# Designing a minibinder for an Endozoicomonas YopT-type protease domain

The target is a YopT-type cysteine protease domain-containing protein from Endozoicomonas.

Target sequence: MDLYELARQCNGVVGWKFSQSNIKAVRLGGAGICAALSASWINYHAHDDSLANHFRSGGVGQPDILPIHNMMFLQESFNSHRIQLSKAQTQQLTNRQDHQLAATQKWFKMHGMILLTIARGHSAHQDVEYSIITSLAKSYSCYAYVIFGDVFASHSVAIWLGGSNYINGDICFFEPNYGEFWFESKQDFFRFFPAAFYQLRNSDRKCNESWIVMTYALSNRAL

Starting binder: SGGSVTITLKGGEINAENVVKQVRENLKKLDEVTLNMKMTHGEWAGIMLSPLFDLLREYIREIEVNPAKDADPSLPDVKERLIDVTLTVSKR

Predicted complex (target, then binder):
Amino acid sequence: MDLYELARQCNGVVGWKFSQSNIKAVRLGGAGICAALSASWINYHAHDDSLANHFRSGGVGQPDILPIHNMMFLQESFNSHRIQLSKAQTQQLTNRQDHQLAATQKWFKMHGMILLTIARGHSAHQDVEYSIITSLAKSYSCYAYVIFGDVFASHSVAIWLGGSNYINGDICFFEPNYGEFWFESKQDFFRFFPAAFYQLRNSDRKCNESWIVMTYALSNRAL
Amino acid sequence: SGGSVTITLKGGEINAENVVKQVRENLKKLDEVTLNMKMTHGEWAGIMLSPLFDLLREYIREIEVNPAKDADPSLPDVKERLIDVTLTVSKR
Repeated sequence: MDLYELARQCNGVVGWKFSQSNIKAVRLGGAGICAALSASWINYHAHDDSLANHFRSGGVGQPDILPIHNMMFLQESFNSHRIQLSKAQTQQLTNRQDHQLAATQKWFKMHGMILLTIARGHSAHQDVEYSIITSLAKSYSCYAYVIFGDVFASHSVAIWLGGSNYINGDICFFEPNYGEFWFESKQDFFRFFPAAFYQLRNSDRKCNESWIVMTYALSNRAL
Repeated sequence: SGGSVTITLKGGEINAENVVKQVRENLKKLDEVTLNMKMTHGEWAGIMLSPLFDLLREYIREIEVNPAKDADPSLPDVKERLIDVTLTVSKR
């Protein structure tokens, strides 16, 4: 099923169609930049900007190469903490995720955002998506940086949770392989996300053994 | 600094009112409180959705949710599956 059609069935609106897999440098490099894209999406959105504008602004008469290279560099900085600690040897995905968490927290802090909450867990392979949306049930006026994975790979997505309370508020969802989706209500998004996650896992069978949700807000709005 | 405590809540102790009470009472004298709890996914969602849990929103630092050792993953309703929840709270 087309993820865009699933979004429409859940009263969602596609705001920006985008896929990192269409970027030649990413395909040739053999590695995704989803962690960097998701973090940058949050940073731009939080500062009244958009990731889409930065990708589009390189278009006419210029290659879109500079924003791509910046994302590839940022992605490597999120990965490089892992290299030193892998010599200390761990048996679990947890240490890889802990390295990404530390790098991401430092990066968001440098951009005026503070970490509110980390929720995380290992899964029996069939409750990752439920755990993710449950961890967001009381979140509002903040961003969620979401990581899910297995021992071989990880994926990152980003969420804006709007509103002045947990009941009412819009959701903006960024999936680095599909783009931006907007939902008028959290209820619509909570119906969409598990179905979307299920379909992605069934087609790829990856990234279903662990999950992390980090919530962030601008430091002047954290209180 | 004020140190930390880890508390395991069991059975009837696991509800939003007691979770909030344990956190608030211990944060009066400590910097950090960790609660270990075993319940279903549905029961955890119920605690998180409780209006009383809103009192903890600014103190919650980490939530860890894993399948309980004795969970039955074949249960078709995810809400009925057992989980271990670790809730870490502290002042900023």

All structures and binding effects here are computed, and none has been tested experimentally.

## The binder's helices and loops

Problem: Do D54H, P73M and K79Y together damage the interface?

Solution: Yes, predicted binding suffers greatly, so the starting design remains the baseline. There, the binder's helical Asp54 forms a salt bridge with the target's Lys138 and rests against its Tyr166. In the binder's loop, Lys79 lies against the target's Tyr130, while Pro73 has no lasting contact. Losing aspartate's charge may hurt, but the candidate cannot be placed reliably, and no single change can be blamed.

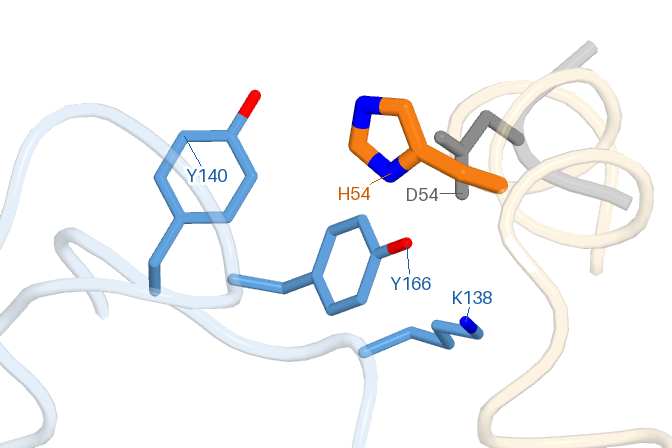
D54H near the target's Lys138, Tyr140 and Tyr166, with the old side chain gray, the new one orange and target residues blue. Only one of the repeated predictions is pictured each time, with dashes for its possible hydrogen bonds; the discussion ignores those that don't recur across predictions.

Problem: Do M48Q, K79E and R92Q reduce the binder's hold?

Solution: Yes, the predicted hold is reduced, and the changes are dropped. The binder's Gln48 keeps methionine's backbone hydrogen bond to the target's Lys138, and Glu79 still meets the target's Tyr130. At the binder's tail, however, Gln92 loses arginine's hydrogen bond to the target's Leu116 backbone. Glutamine's shorter reach is a plausible cause, though untested alone.

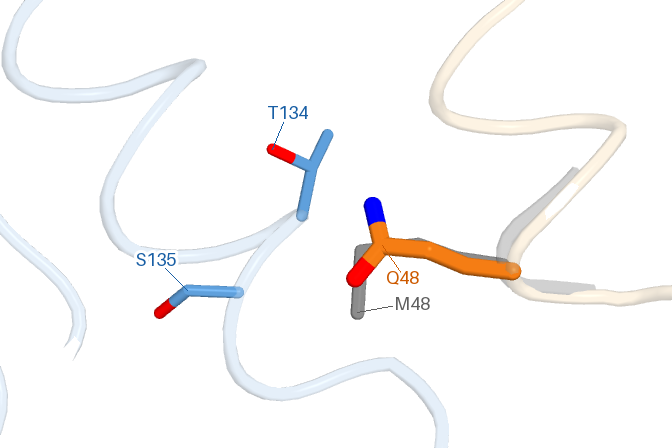
M48Q beside the target's Thr134 and Ser135.

Problem: How does E58R alter recognition of the target?

Solution: Predicted recognition is essentially unchanged, and the baseline stays. Neither glutamate nor arginine at this binder loop position engages the target steadily, which probably explains why reversing the charge matters so little.

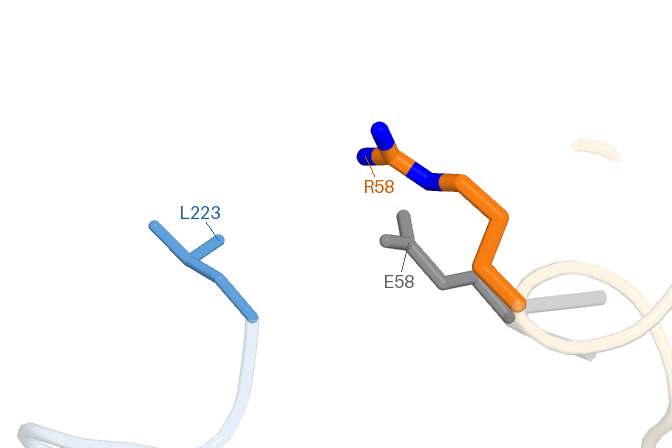
E58R near the target's Leu223.

Problem: Is the R57E candidate worse at binding than the baseline?

Solution: Yes, it is predicted to be worse and is set aside. The binder's helical Arg57 lies against the target's Tyr140 and hydrogen-bonds to its backbone. Glutamate still touches and bonds to that tyrosine, but it cannot donate a hydrogen bond to a backbone carbonyl as arginine can, which may be the cost.

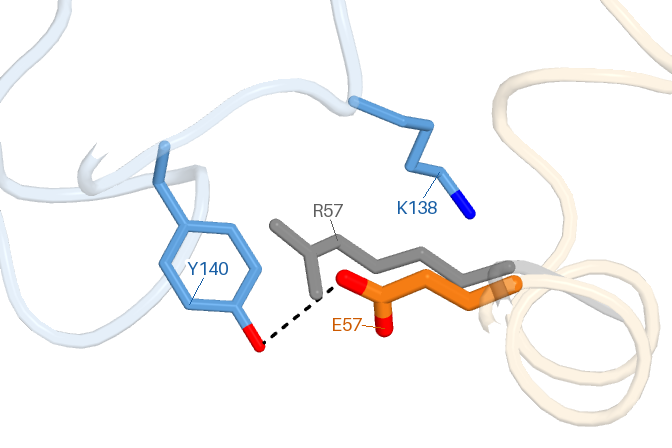
R57E with the target's Lys138 and Tyr140.

## The binder's third strand and its surroundings

Problem: Do I60L, R61T and E62I undermine what the baseline does well?

Solution: No, they build on it in the prediction, and this candidate becomes the baseline. All three lie in the binder strand that pairs with a target strand. Leu60 trades isoleucine's backbone hydrogen bond with the target's Thr117 for packing against its Leu115. Thr61 preserves the backbone pairing with the target's Ile118, and Ile62 settles against that residue, which glutamate only grazed. Better hydrophobic matching may explain the gain, but the credit belongs to the group.

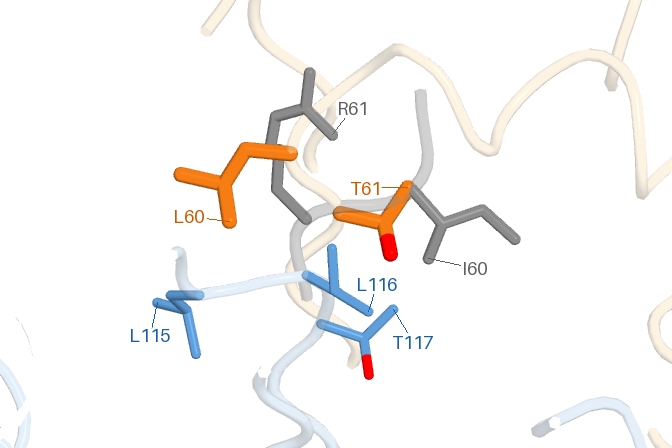
R61T and I60L alongside the target's Leu115, Leu116 and Thr117.

Problem: Do M48A, L49F and R57F damage the interface?

Solution: Yes, predicted binding suffers badly, so none is kept. In the binder's helices, Ala48 loses the backbone hydrogen bond to the target's Lys138 and only brushes the surface. Phe49 keeps its own bond to that lysine but shifts its packing onto the target's Ala137. Phe57 leaves the target's Tyr140 for Lys138. The helices seem to fit less well, and a new salt bridge from the binder's Glu64 to the target's Arg120 does not compensate.

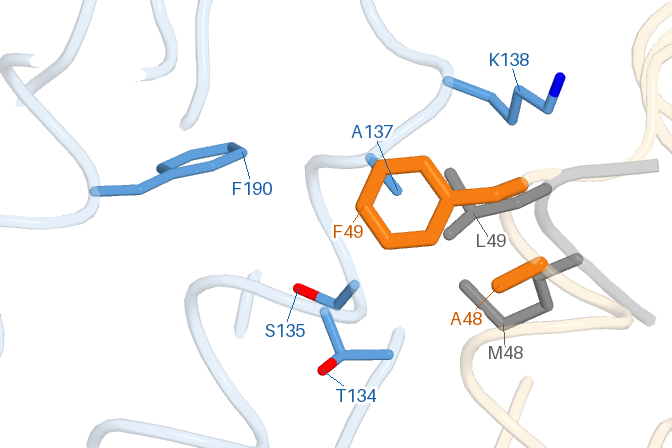
L49F and M48A near the target's Thr134, Ser135, Ala137 and Lys138.

Problem: Does P73K loosen the binder's hold?

Solution: No, the predicted hold is about the same, and the baseline stands. In this binder loop, proline now rests against the target's His125, and lysine does likewise. The contact apparently needs neither proline's rigid ring nor a positive charge.

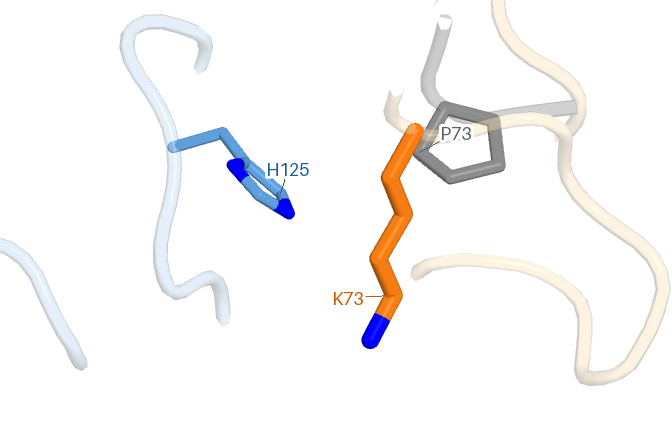
P73K next to the target's His125.

Problem: How do I63V, P67G and R81K alter recognition?

Solution: Predicted recognition worsens sharply, and the changes are discarded. In the baseline, the binder's Ile63 pairs through its backbone with the target's Ile118 and Arg120 and covers its Ala119. The binder's Pro67 skims the target's His122 and Ala124, while loop residue Arg81 hydrogen-bonds to the target's His125 backbone. No dependable binding arrangement emerges for the candidate. A smaller side chain at 63, glycine's flexibility or the lost arginine could each contribute.

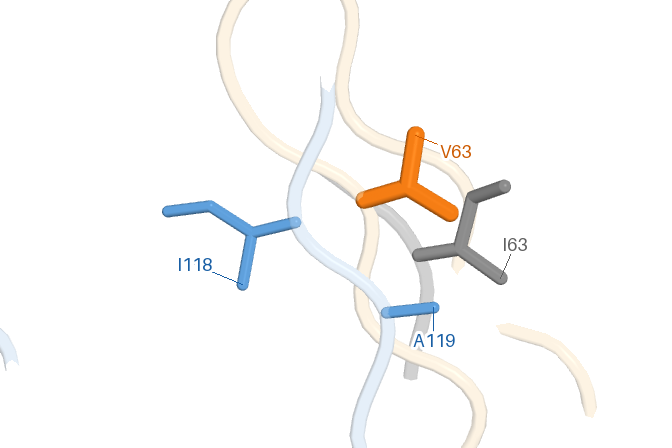
I63V near the target's Ile118 and Ala119, with the candidate laid onto the baseline's pose.

## The target's helical face and strand edge

Problem: Is the H41Y candidate worse at binding than the baseline?

Solution: Yes, it is expected to bind less well, so histidine stays. In the binder's second helix, both residues hydrogen-bond to the target's Asp127 and lean on its Tyr130, and tyrosine also presses against Asp127. Meanwhile, the binder's Arg81 loses its bond to the target's His125 backbone. The larger ring may disturb that neighboring contact.

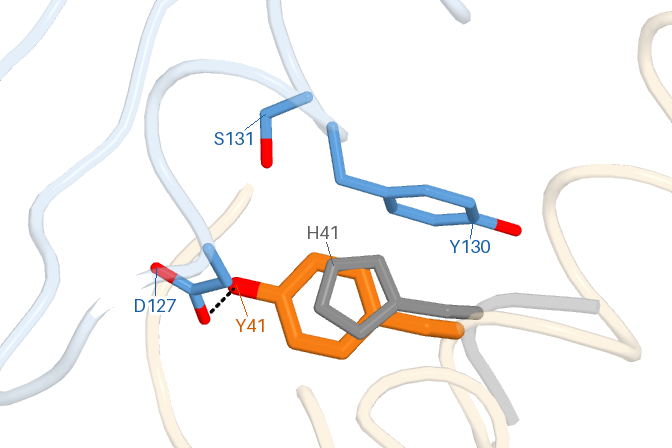
H41Y facing the target's Asp127, Tyr130 and Ser131.

Problem: Does R57L undermine the baseline's strengths?

Solution: Yes, the predicted loss is large, and arginine is retained. The binder's Arg57 lies against the target's Tyr140, whereas leucine finds no stable partner. Farther away, the binder's His41 loses its hydrogen bond to the target's Asp127, and Pro73 and Arg81 let go of the target's His125, although Arg81 gains a salt bridge to Asp127. Losing the tyrosine contact may let the whole binder shift.

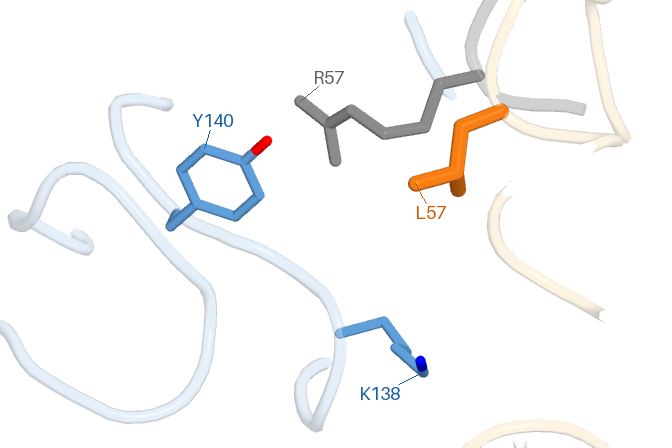
R57L near the target's Lys138 and Tyr140.

Problem: Does T61V damage the interface?

Solution: No, it likely benefits binding in the model, and it joins the baseline. The binder's Val61 keeps threonine's backbone pairing with the target's Ile118 and extends it to Leu116. Valine has a similar shape with a methyl replacing the hydroxyl, which may suit this largely hydrophobic strand.

Other contacts rearrange too. The binder's Phe53 and Leu56 engage the target's Lys138 as Leu49 and Asp54 lose their bonds to it. The binder's Arg57 gains a bond to the target's Tyr140 backbone, while Arg92 loses one to the target's Leu115 backbone.

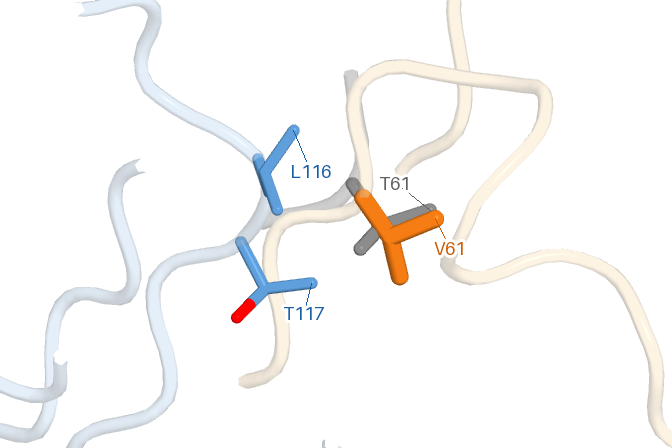
T61V beside the target's Leu116 and Thr117.

Problem: Do P51M, R57V and P73S reduce the binder's hold?

Solution: Yes, the predicted hold is much weaker, and the baseline stays. The binder's Val57 gives up both packing and hydrogen bonding with the target's Tyr140, touching its Leu223 instead. Met51 loses proline's faint helical contacts with the target's Lys138 and Tyr166, and Ser73 grazes the target's Ala124 instead of His125. Contacts along the binder's second helix also shuffle. The result fits the earlier losses at position 57, though it does not isolate valine's effect.

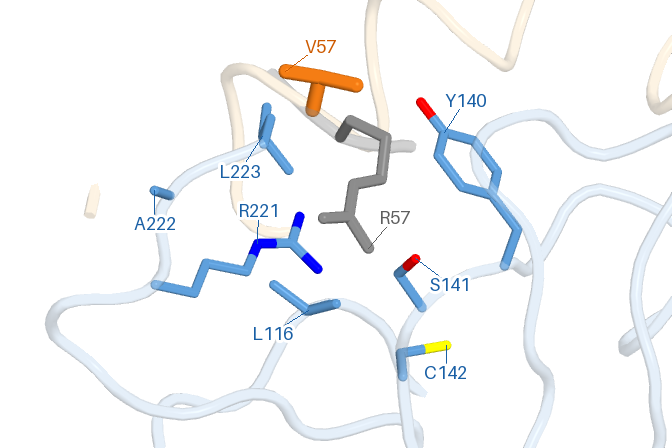
R57V near the target's Tyr140, Ser141 and Leu223.

## The binder's long loop, third helix and second strand

Problem: How does E80A alter recognition?

Solution: Predicted recognition is about the same, and the change is not adopted. Neither glutamate nor alanine at this binder loop position keeps contact with the target, so removing the charge probably leaves the interface alone.

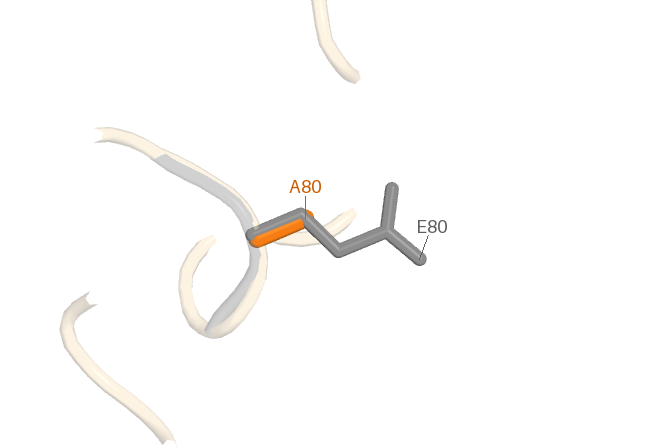
E80A, with no target residue close enough to be drawn.

Problem: Is the F53Y candidate worse at binding than the baseline?

Solution: Yes, it is predicted to be far worse, so phenylalanine stays. The binder's helical Phe53 makes a backbone hydrogen bond to the target's Lys138. Tyrosine loses that bond and lies against the target's Lys138 and Tyr166, while the binder's Leu49 moves from the target's Ala137 to Lys138. The added hydroxyl may reposition the helix, but these contacts hardly explain so large a loss.

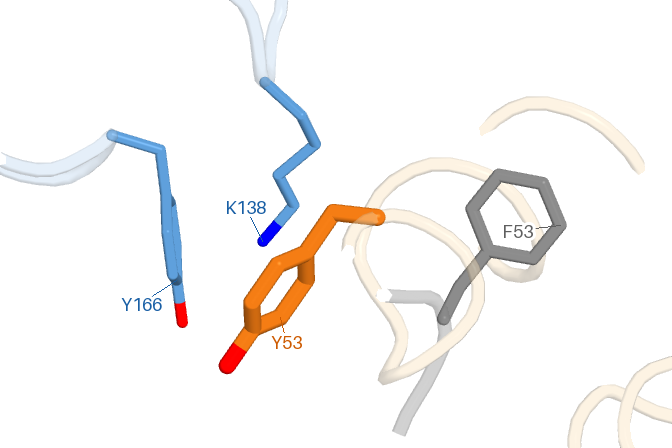
F53Y with the target's Lys138 and Tyr166.

Problem: Does M39A undermine what the baseline does well?

Solution: No, it improves predicted binding and is carried forward. Neither residue at this position in the binder's second strand has a steady target contact, so the effect is presumably indirect. The binder's Ala45 now meets the target's Tyr130, and Met48 and Leu49 settle against its Lys138. Met48 leaves the target's Ser135, and the binder's Ser50 and Phe53 lose their backbone bonds to Lys138. Removing bulk may let the second helix sit differently.

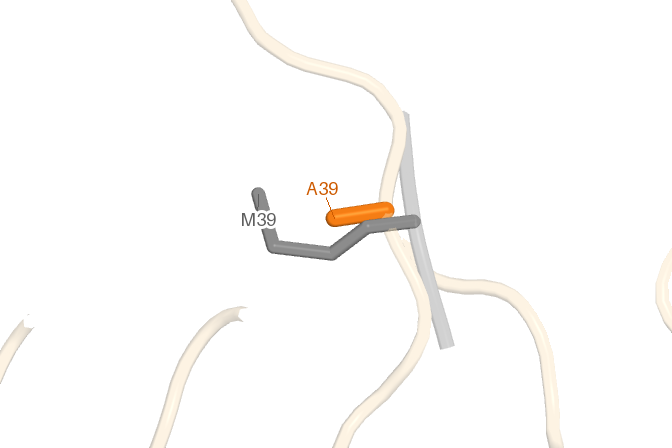
M39A, which has no target residue near enough to be shown.

## The complete interface

The best design carries M39A, I60L, R61V and E62I relative to the start. Its predicted binding is far better, and its interface is modeled with confidence.

Final binder: SGGSVTITLKGGEINAENVVKQVRENLKKLDEVTLNMKATHGEWAGIMLSPLFDLLREYLVIIEVNPAKDADPSLPDVKERLIDVTLTVSKR

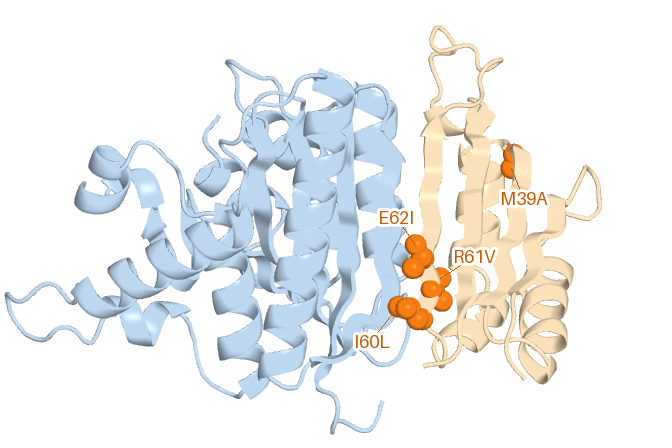
The whole final complex, with the target pale blue, the binder pale orange and side chains that differ from the start as orange spheres.

The predictions favor a binder strand whose backbone, at Val61, Ile63 and Val65, pairs with the target's Leu116, Ile118 and Arg120. Hydrophobic side chains suit this stretch, with the binder's Leu60, Ile62 and Val65 covering the target's Leu115, Ile118 and Trp211.

Along the target's helical face, they favor histidine at binder position 41 against Asp127 and Tyr130, and the nonpolar Met48 and Leu49 against Thr134, Ala137 and Lys138. The binder's Arg81 bridges to the target's Asp127, its Arg92 bonds to the target's Leu115 backbone, and a small residue at 39 appears to help indirectly.

The predictions disfavor tyrosine at binder positions 41 and 53. They also disfavor acidic or hydrophobic replacements for Arg57, even though it is not among the final design's main contacts. Charge changes at binder positions 58, 73 and 80 offer little predicted benefit.